# Substitutions in a nanobody designed against VapC

A lone tyrosine sits on a helix in the chosen binding site of VapC, a bacterial ribonuclease, among greasy side chains and a scattering of charged ones. Our binder is a 124-residue nanobody modelled against this surface. All structures and binding effects here are computed predictions, and none is a laboratory measurement.

The target sequence: MLLIDTSVWISLFRDQTGQVRQQLETLISDRQILLTRFTQLELLQGSLNEQEWSILSIYLETQDYVEITAQAWKAAARIYYDLRRQGLTVRSPIDCCIAQIALEKNLLLIHNDRDFETIAQVRSLQHLRFQP

The starting nanobody: QVQLVESGGGLVQAGGSLKVSCAASGRTRRIVYLAWFRQAPGKEREFVSGIDIAGGAEYADSVKGRFTISRDNTKNTVSLQMDSLKPEDTAVYYCAAGGMQVRNVRDLNQWWYWGQGTQVTVSS

Structure prediction before any mutation:
Amino acid sequence: MLLIDTSVWISLFRDQTGQVRQQLETLISDRQILLTRFTQLELLQGSLNEQEWSILSIYLETQDYVEITAQAWKAAARIYYDLRRQGLTVRSPIDCCIAQIALEKNLLLIHNDRDFETIAQVRSLQHLRFQP
Amino acid sequence: QVQLVESGGGLVQAGGSLKVSCAASGRTRRIVYLAWFRQAPGKEREFVSGIDIAGGAEYADSVKGRFTISRDNTKNTVSLQMDSLKPEDTAVYYCAAGGMQVRNVRDLNQWWYWGQGTQVTVSS
């Protein structure tokens, strides 16, 4: 199973040529894909108008989700803390939550966000950077 | 991948009705927009009608009031009910599918997937 981060979905939504779609389809193959509720939030909050909100809401209801556990909040905070103690930072604490979900569920995280490479310096995160 | 298969084409007399359908298979969860385009012999492929996942429909001016697009998100199908058919509606009708990247449903170049087409012939 694959966990697809917000940064990949944004690239797919902007794909006018079909090249991003084709590359992503090859990468995923026949594997199940999952989203986090953080990705749902991030995509929806970017809606430009009511029409886009309605379309995106229905579209995201058709997807499969992995849920954050109660324990993951503290563990995600610990990722951020450990990074800071090494002189590293990430731009979004949400990325620590997403990484923690991937760690707990043993998922391969597909992303285009440097923050996950930074997080991988302090955790055994399975991840692949998707640069279309 | 997504595969699109059209059906329901045929020969009909002017003033008659016909329904064409398109079934999507494969990774259909990325489909947001579905559309019908058509191409008459010697002409460029043109937009007929489009519909988004929320049911919002658009129509080319030449078919407004005569054609009705509908979709079934559970069955991953899109249909075009064509009433009051005219000889100038004779064309190959193509199903198209796209995701959130579609900004203008009328633009031929914004669609990810295309069907092979179904022939509609309207005799005078």

Numbering runs sequentially along each chain, with no antibody scheme. The nanobody's three binding loops share the work. CDR1 touches that tyrosine, the target's Tyr59, and reaches its Glu25 and Asp64. CDR2 rests on the target's Ile55 and Ile58, while CDR3 covers its Phe13, Asp15 and Arg21. Each mutant is made from the running best and compared with it, and substitutions always refer to the binder.

1. Does p.Trp111Tyr improve recognition of the target? No, predicted recognition is unaffected. Neither ring makes a lasting target contact from this CDR3 position, so the interface probably has little to gain or lose. The starting design remains the running best.

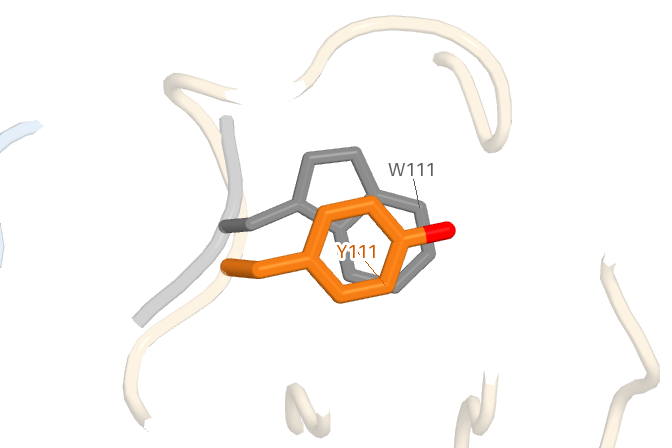
Close-up of p.Trp111Tyr, with the old side chain gray and the new one orange; target residues, blue in these close-ups, are too distant to be drawn here. Each close-up shows one of several predicted models, with close polar atoms joined by dashes; only those that persist from model to model count as bonds in the text.

2. Does the p.Ile31Val/p.Arg103Tyr mutant bind more poorly than the running best? Yes, it is predicted to, and it is dropped. Ile31 in CDR1 only grazes the target's Tyr59, and Arg103 in CDR3 its Gln16. The mutant cannot be placed reliably on the target, which such faint contacts do not explain.

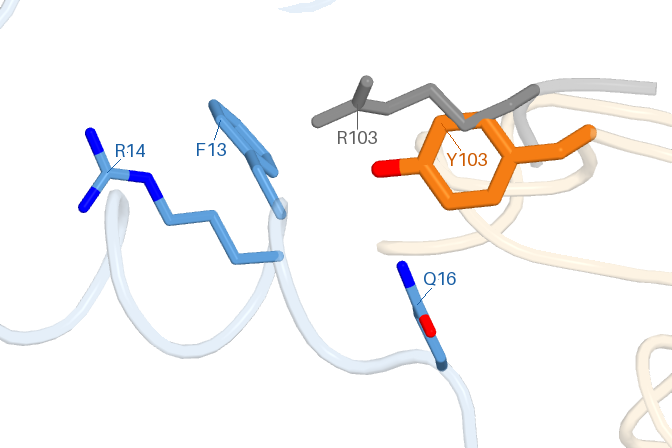
p.Arg103Tyr beside the target's Phe13, Arg14 and Gln16.

3. Does p.Tyr33Phe/p.Tyr113Asp make the association less stable? No, computed stability is about the same, so the running best stands. In CDR1, Phe33 rests against the target's Ile55, which the tyrosine only brushes. In CDR3, Tyr113 lies on the target's Arg21 and hydrogen-bonds to its Glu25, whereas Asp113 forms a salt bridge with Arg21. One polar link may stand in for another, though the two substitutions could also offset each other.

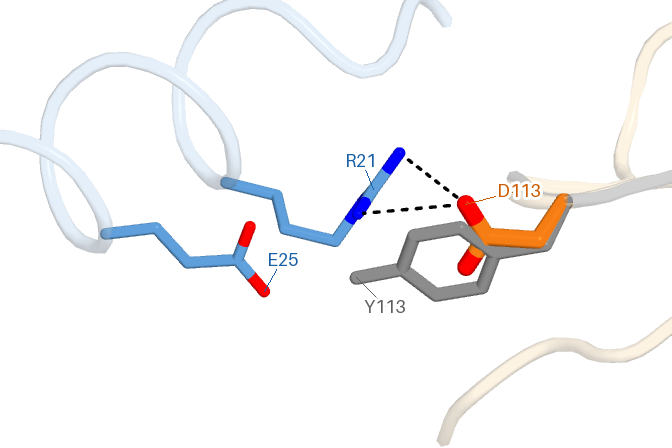
p.Tyr113Asp with the target's Arg21 and Glu25.

4. What affinity change is expected for p.Arg27Trp? None to speak of. Arg27 in CDR1 hydrogen-bonds to the target backbone at Ser29 and Arg31, while tryptophan leans on the target's Glu25 and Ile28. Trading polar bonds for buried surface seems to come out even, and arginine stays.

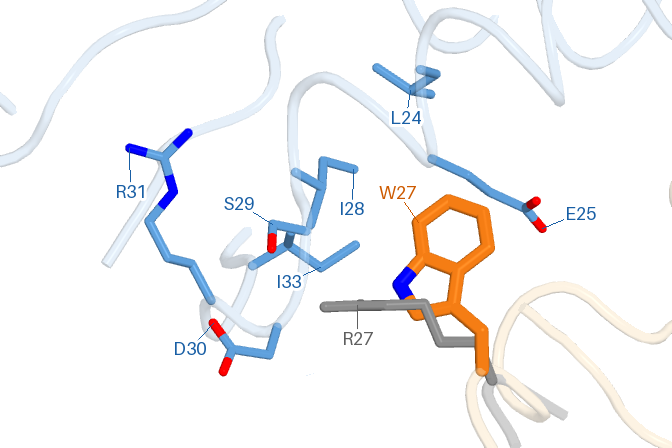
p.Arg27Trp near the target's Glu25, Ile28, Ser29 and Arg31.

5. Is p.Arg29Lys/p.Gln101Asn an improvement over the running best? Yes, a large one in predicted binding, and it becomes the running best. Lys29 in CDR1 keeps arginine's salt bridge to the target's Asp64 and backbone bond to Gln63, and adds a hydrogen bond to the Thr62 backbone. In CDR3, Asn101 gives up glutamine's backbone bond with the target's Phe13, but nestles against Phe13 and Asp15 and bonds to the Asp15 backbone. The binder's Gln1 also engages the target's Glu25, and its Met100 reaches Tyr59. Both shorter side chains may fit the target backbone better, but neither can be credited alone.

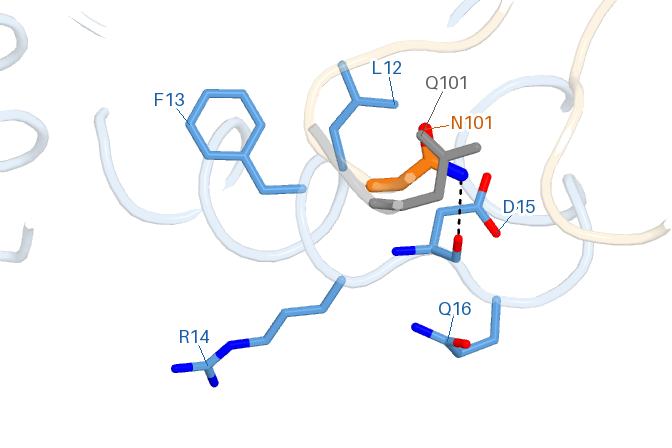
p.Gln101Asn beside the target's Phe13, Arg14 and Asp15.

6. Does p.Tyr113Gly improve recognition? No, modelled recognition worsens, and tyrosine is kept. Its ring covers the target's Arg21 and Glu25 and its hydroxyl bonds to Glu25, while glycine has no side chain to do either. The binder's Gln1 lets go of Glu25 too, and small gains elsewhere apparently fail to compensate.

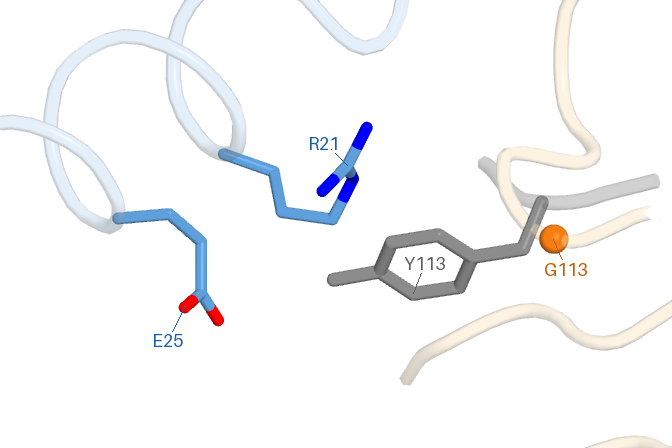
p.Tyr113Gly with the target's Arg21 and Glu25.

7. Is p.Asn101Arg a poorer binder than the running best? Yes, far poorer by prediction, and it is discarded. Asparagine sits snugly at the target's Phe13 and Asp15, but with arginine no dependable complex emerges. The nearby aspartate might seem to invite a positive charge, yet the existing bond is to its backbone, which a long side chain may be ill placed to reach.

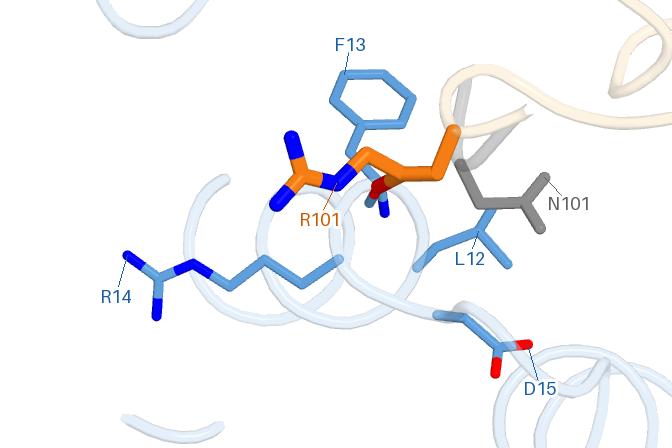
p.Asn101Arg near the target's Phe13, Arg14 and Asp15.

8. Does p.Asn101Lys destabilize the association? Yes, the computed association is much less stable, so asparagine stays. Again the model gives no trustworthy arrangement of the two proteins. Lysine shares arginine's reach and charge, and either could be unwelcome beside the target's own Arg14.

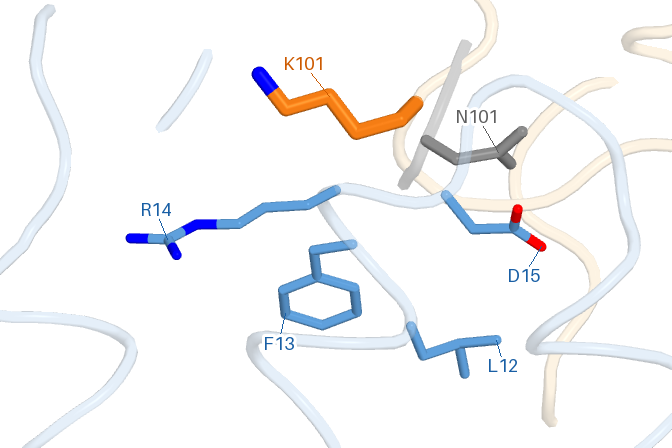
p.Asn101Lys near the target's Phe13, Arg14 and Asp15.

9. What is the expected affinity change for p.Tyr113Phe? A decrease, and the substitution is not kept. The ring still lies on the target's Arg21, but without the hydroxyl, contact with Glu25 disappears. The binder's Gln1 also loses Glu25, and its Trp112 loses a hydrogen bond to the target's Asp15. Alongside the glycine and aspartate mutants, this suggests that position 113 needs a polar link to this charged pair.

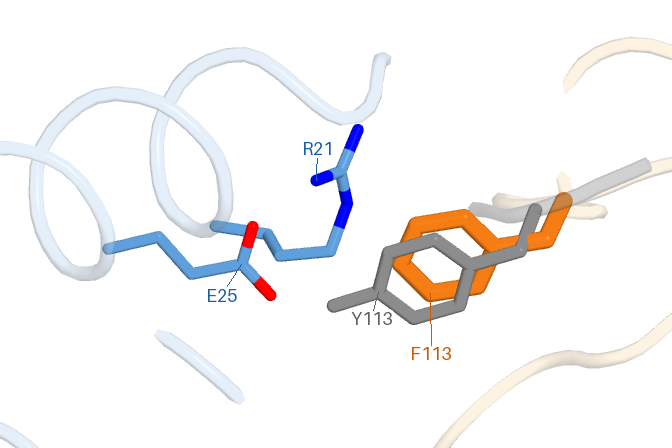
p.Tyr113Phe with the target's Arg21 and Glu25.

10. Does p.Val32Phe/p.Ala54Phe improve on the running best? No, it is a large predicted step backward and is set aside. Val32 in CDR1 sits against the target's Tyr59, and Ala54 in CDR2 skims its Ser54, Ile55 and Ile58. With both enlarged, the binder finds no convincing placement. One or both rings may be too bulky for loops lying so close to this helix.

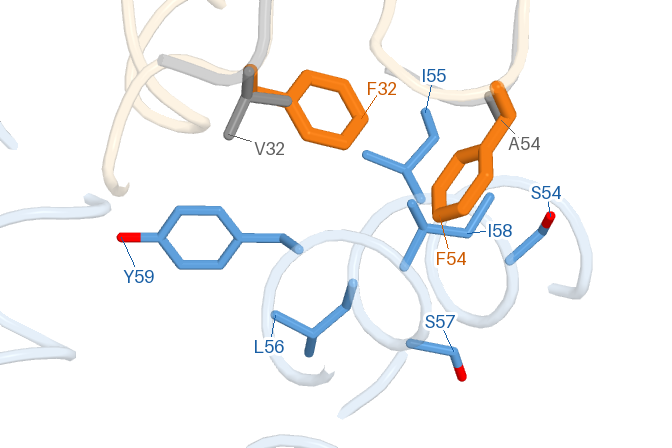
p.Val32Phe/p.Ala54Phe laid onto the earlier design's pose, beside the target's Ser54, Ile55, Ile58 and Tyr59.

11. Does p.Asn101Ser/p.Gln110Glu confer better recognition? No, predicted recognition is far worse, and neither is kept. Ser101 preserves the bond to the target's Asp15 backbone but loses touch with Phe13. Gln110, also in CDR3, hydrogen-bonds to the target's Gln16, while glutamate finds no steady partner. Serine may be too small, or the new charge unwelcome near Asp15, and this mutant cannot separate the two.

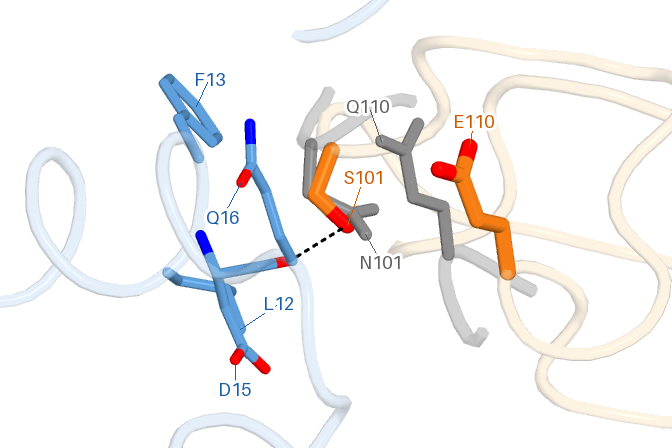
p.Asn101Ser/p.Gln110Glu with the target's Phe13, Asp15 and Gln16.

12. Is p.Arg30Phe a poorer binder than the running best? No, it is predicted to bind more strongly and takes over as the running best. Arg30 in CDR1 forms a salt bridge with the target's Glu25 in the starting design, but by now only brushes that area. Phenylalanine settles among the target's Trp9, Leu12, Leu24, Glu25, Ile28 and Ile33. This mostly greasy pocket plausibly suits a nonpolar ring better than a charge that is costly to bury. The binder's Lys29 and Ile53 also gain contact with the target's Tyr59, while its Met100 loses it.

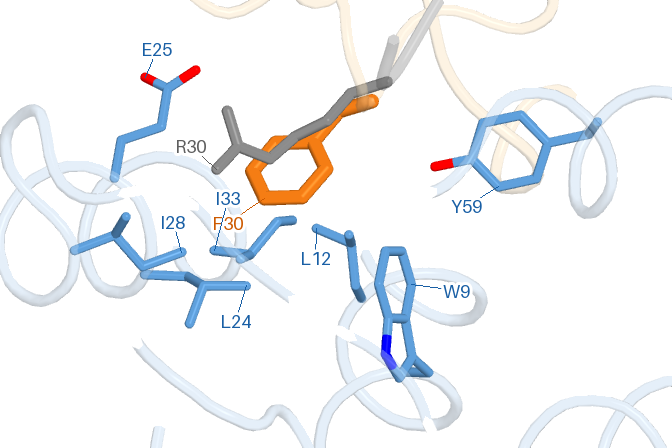
p.Arg30Phe among the target's Trp9, Leu12, Leu24, Glu25, Ile28 and Ile33.

13. Does p.Met100Leu/p.Asn101Met weaken the association? Yes, it is less stable in the model, and the pair is dropped. Met100 in CDR3 spans the target's Phe13, Ile55 and Leu56, whereas the shorter, branched leucine misses Ile55. Met101 cannot supply asparagine's side-chain bond to the target's Asp15 backbone and merely grazes Phe13 and Gln16. Either loss could be responsible.

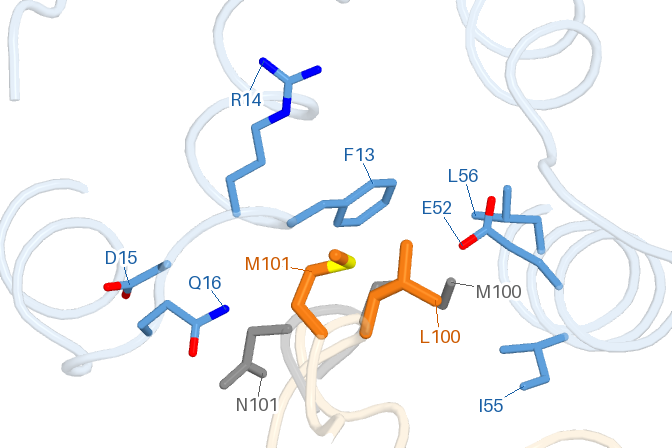
p.Met100Leu/p.Asn101Met with the target's Phe13, Asp15, Ile55 and Leu56.

14. How is affinity expected to change with p.Asp52Glu? Hardly at all, so aspartate stays. Both acids rest on the target's Ile55 from CDR2, and neither forms a salt bridge. The binder's Ile53 and Ala54 slip off Ile55 while Ala54 picks up Ile58, so the extra length appears just to rearrange the packing.

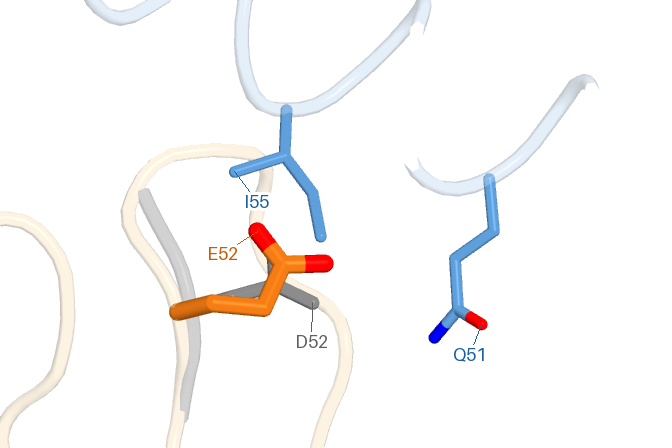
p.Asp52Glu beside the target's Gln51 and Ile55.

15. Is p.Phe30Gly/p.Tyr113His an advance on the running best? No, predicted binding is far worse, and both are rejected. Glycine vacates the greasy pocket and only skims the target's Tyr59. Histidine keeps contact with the target's Arg21 but, being shorter than tyrosine, seems unable to reach Glu25. Both losses probably matter, in unknown proportion.

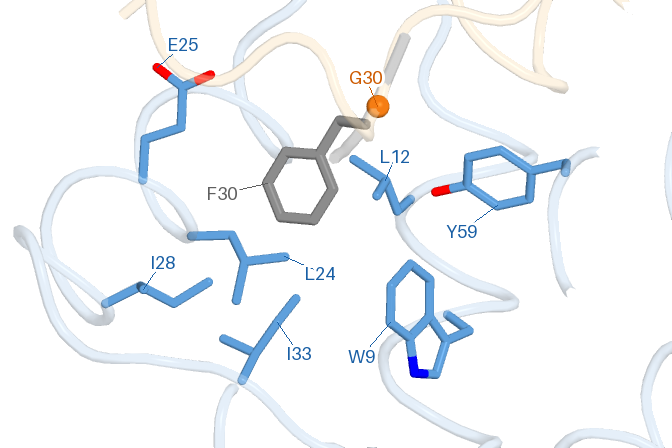
p.Phe30Gly with the target's Trp9, Leu12, Leu24, Ile28, Ile33 and Tyr59.

16. Does p.Ile31Val/p.Val32Ile improve recognition? No, computed recognition worsens, and the running best holds. Position 31 still grazes the target's Tyr59 and position 32 still rests on it. The binder's Trp112 loses a backbone bond to the target's Arg21, but the nearly unchanged CDR1 contacts offer no clear explanation.

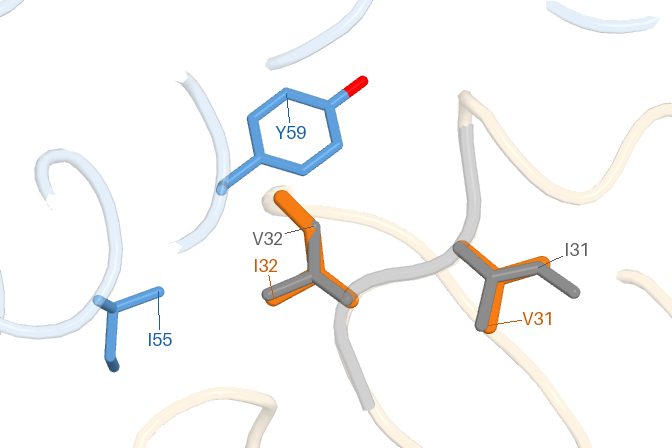
p.Ile31Val/p.Val32Ile beside the target's Ile55 and Tyr59.

17. With Phe30 now in place, does p.Asn101Lys bind more poorly than the running best? Yes, weaker binding is predicted, and asparagine stays. This time lysine can be placed, lying against the target's Arg14 and Gln16. The bond to the Asp15 backbone is gone, as is the one from the binder's Trp112 to Arg21. Phe30 may help hold the complex together, but lysine still looks a poor fit.

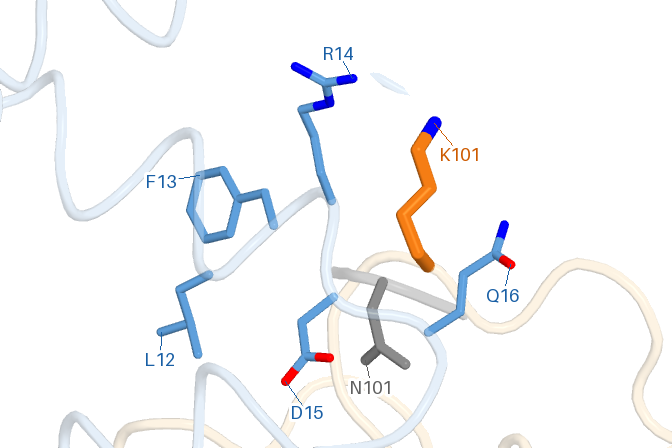
p.Asn101Lys with the target's Arg14, Asp15 and Gln16.

18. Does p.Ile31Arg/p.Tyr113His make the association less stable? Yes, much less stable by prediction, and it is not kept. The binder's Arg31 brushes the target's Tyr59 just as isoleucine does, adding a charge with no partner. His113 again touches the target's Arg21 and misses Glu25. That lost bond probably contributes, though histidine is never tested alone.

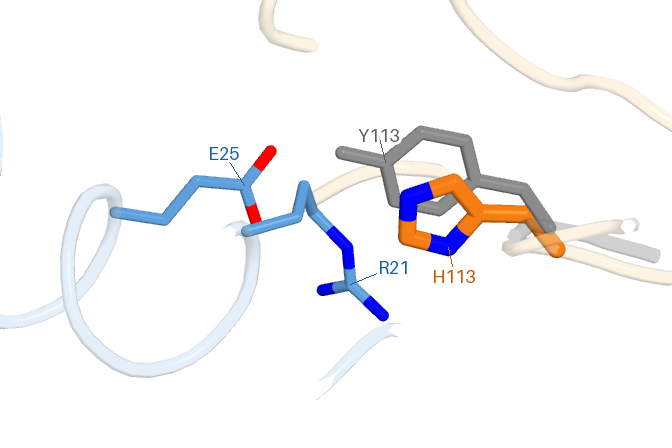
p.Tyr113His with the target's Arg21 and Glu25.

The best design overall is mutant 12, which carries p.Arg29Lys/p.Arg30Phe/p.Gln101Asn. It has a confidently modelled interface and is predicted to bind far better than the starting nanobody.

Its sequence: QVQLVESGGGLVQAGGSLKVSCAASGRTKFIVYLAWFRQAPGKEREFVSGIDIAGGAEYADSVKGRFTISRDNTKNTVSLQMDSLKPEDTAVYYCAAGGMNVRNVRDLNQWWYWGQGTQVTVSS

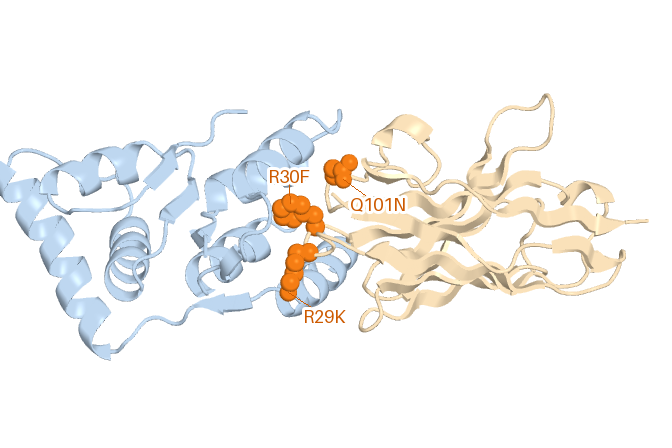
The final complex, with the target pale blue, the binder pale orange and the side chains that differ from the start shown as orange spheres.

So what does VapC want from a binder? In CDR1, the predictions favor a nonpolar ring at position 30, filling the target's pocket around Trp9, Leu24 and Ile28. Beside it they favor Lys29, which pairs with the target's Asp64 and bonds to the nearby backbone. The binder's Val32, Ile53, Ala54 and Met100 supply close, greasy contact with the helix bearing the target's Ile55 and Tyr59.

In CDR3, they favor a compact, neutral asparagine at 101, bonded to the target's Asp15 backbone. The binder's Trp112 covers the target's Leu12 and Arg21, and position 113 needs a polar link to Arg21 or Glu25. Tyrosine provides one, and aspartate may too, judging from one double mutant.

Positions 27, 52 and 111 tolerate the substitutions tried. The predictions argue against long, positive side chains at 101, against stripping the hydroxyl from Tyr113, against emptying the pocket at 30, and against bulky rings at 32 and 54 together.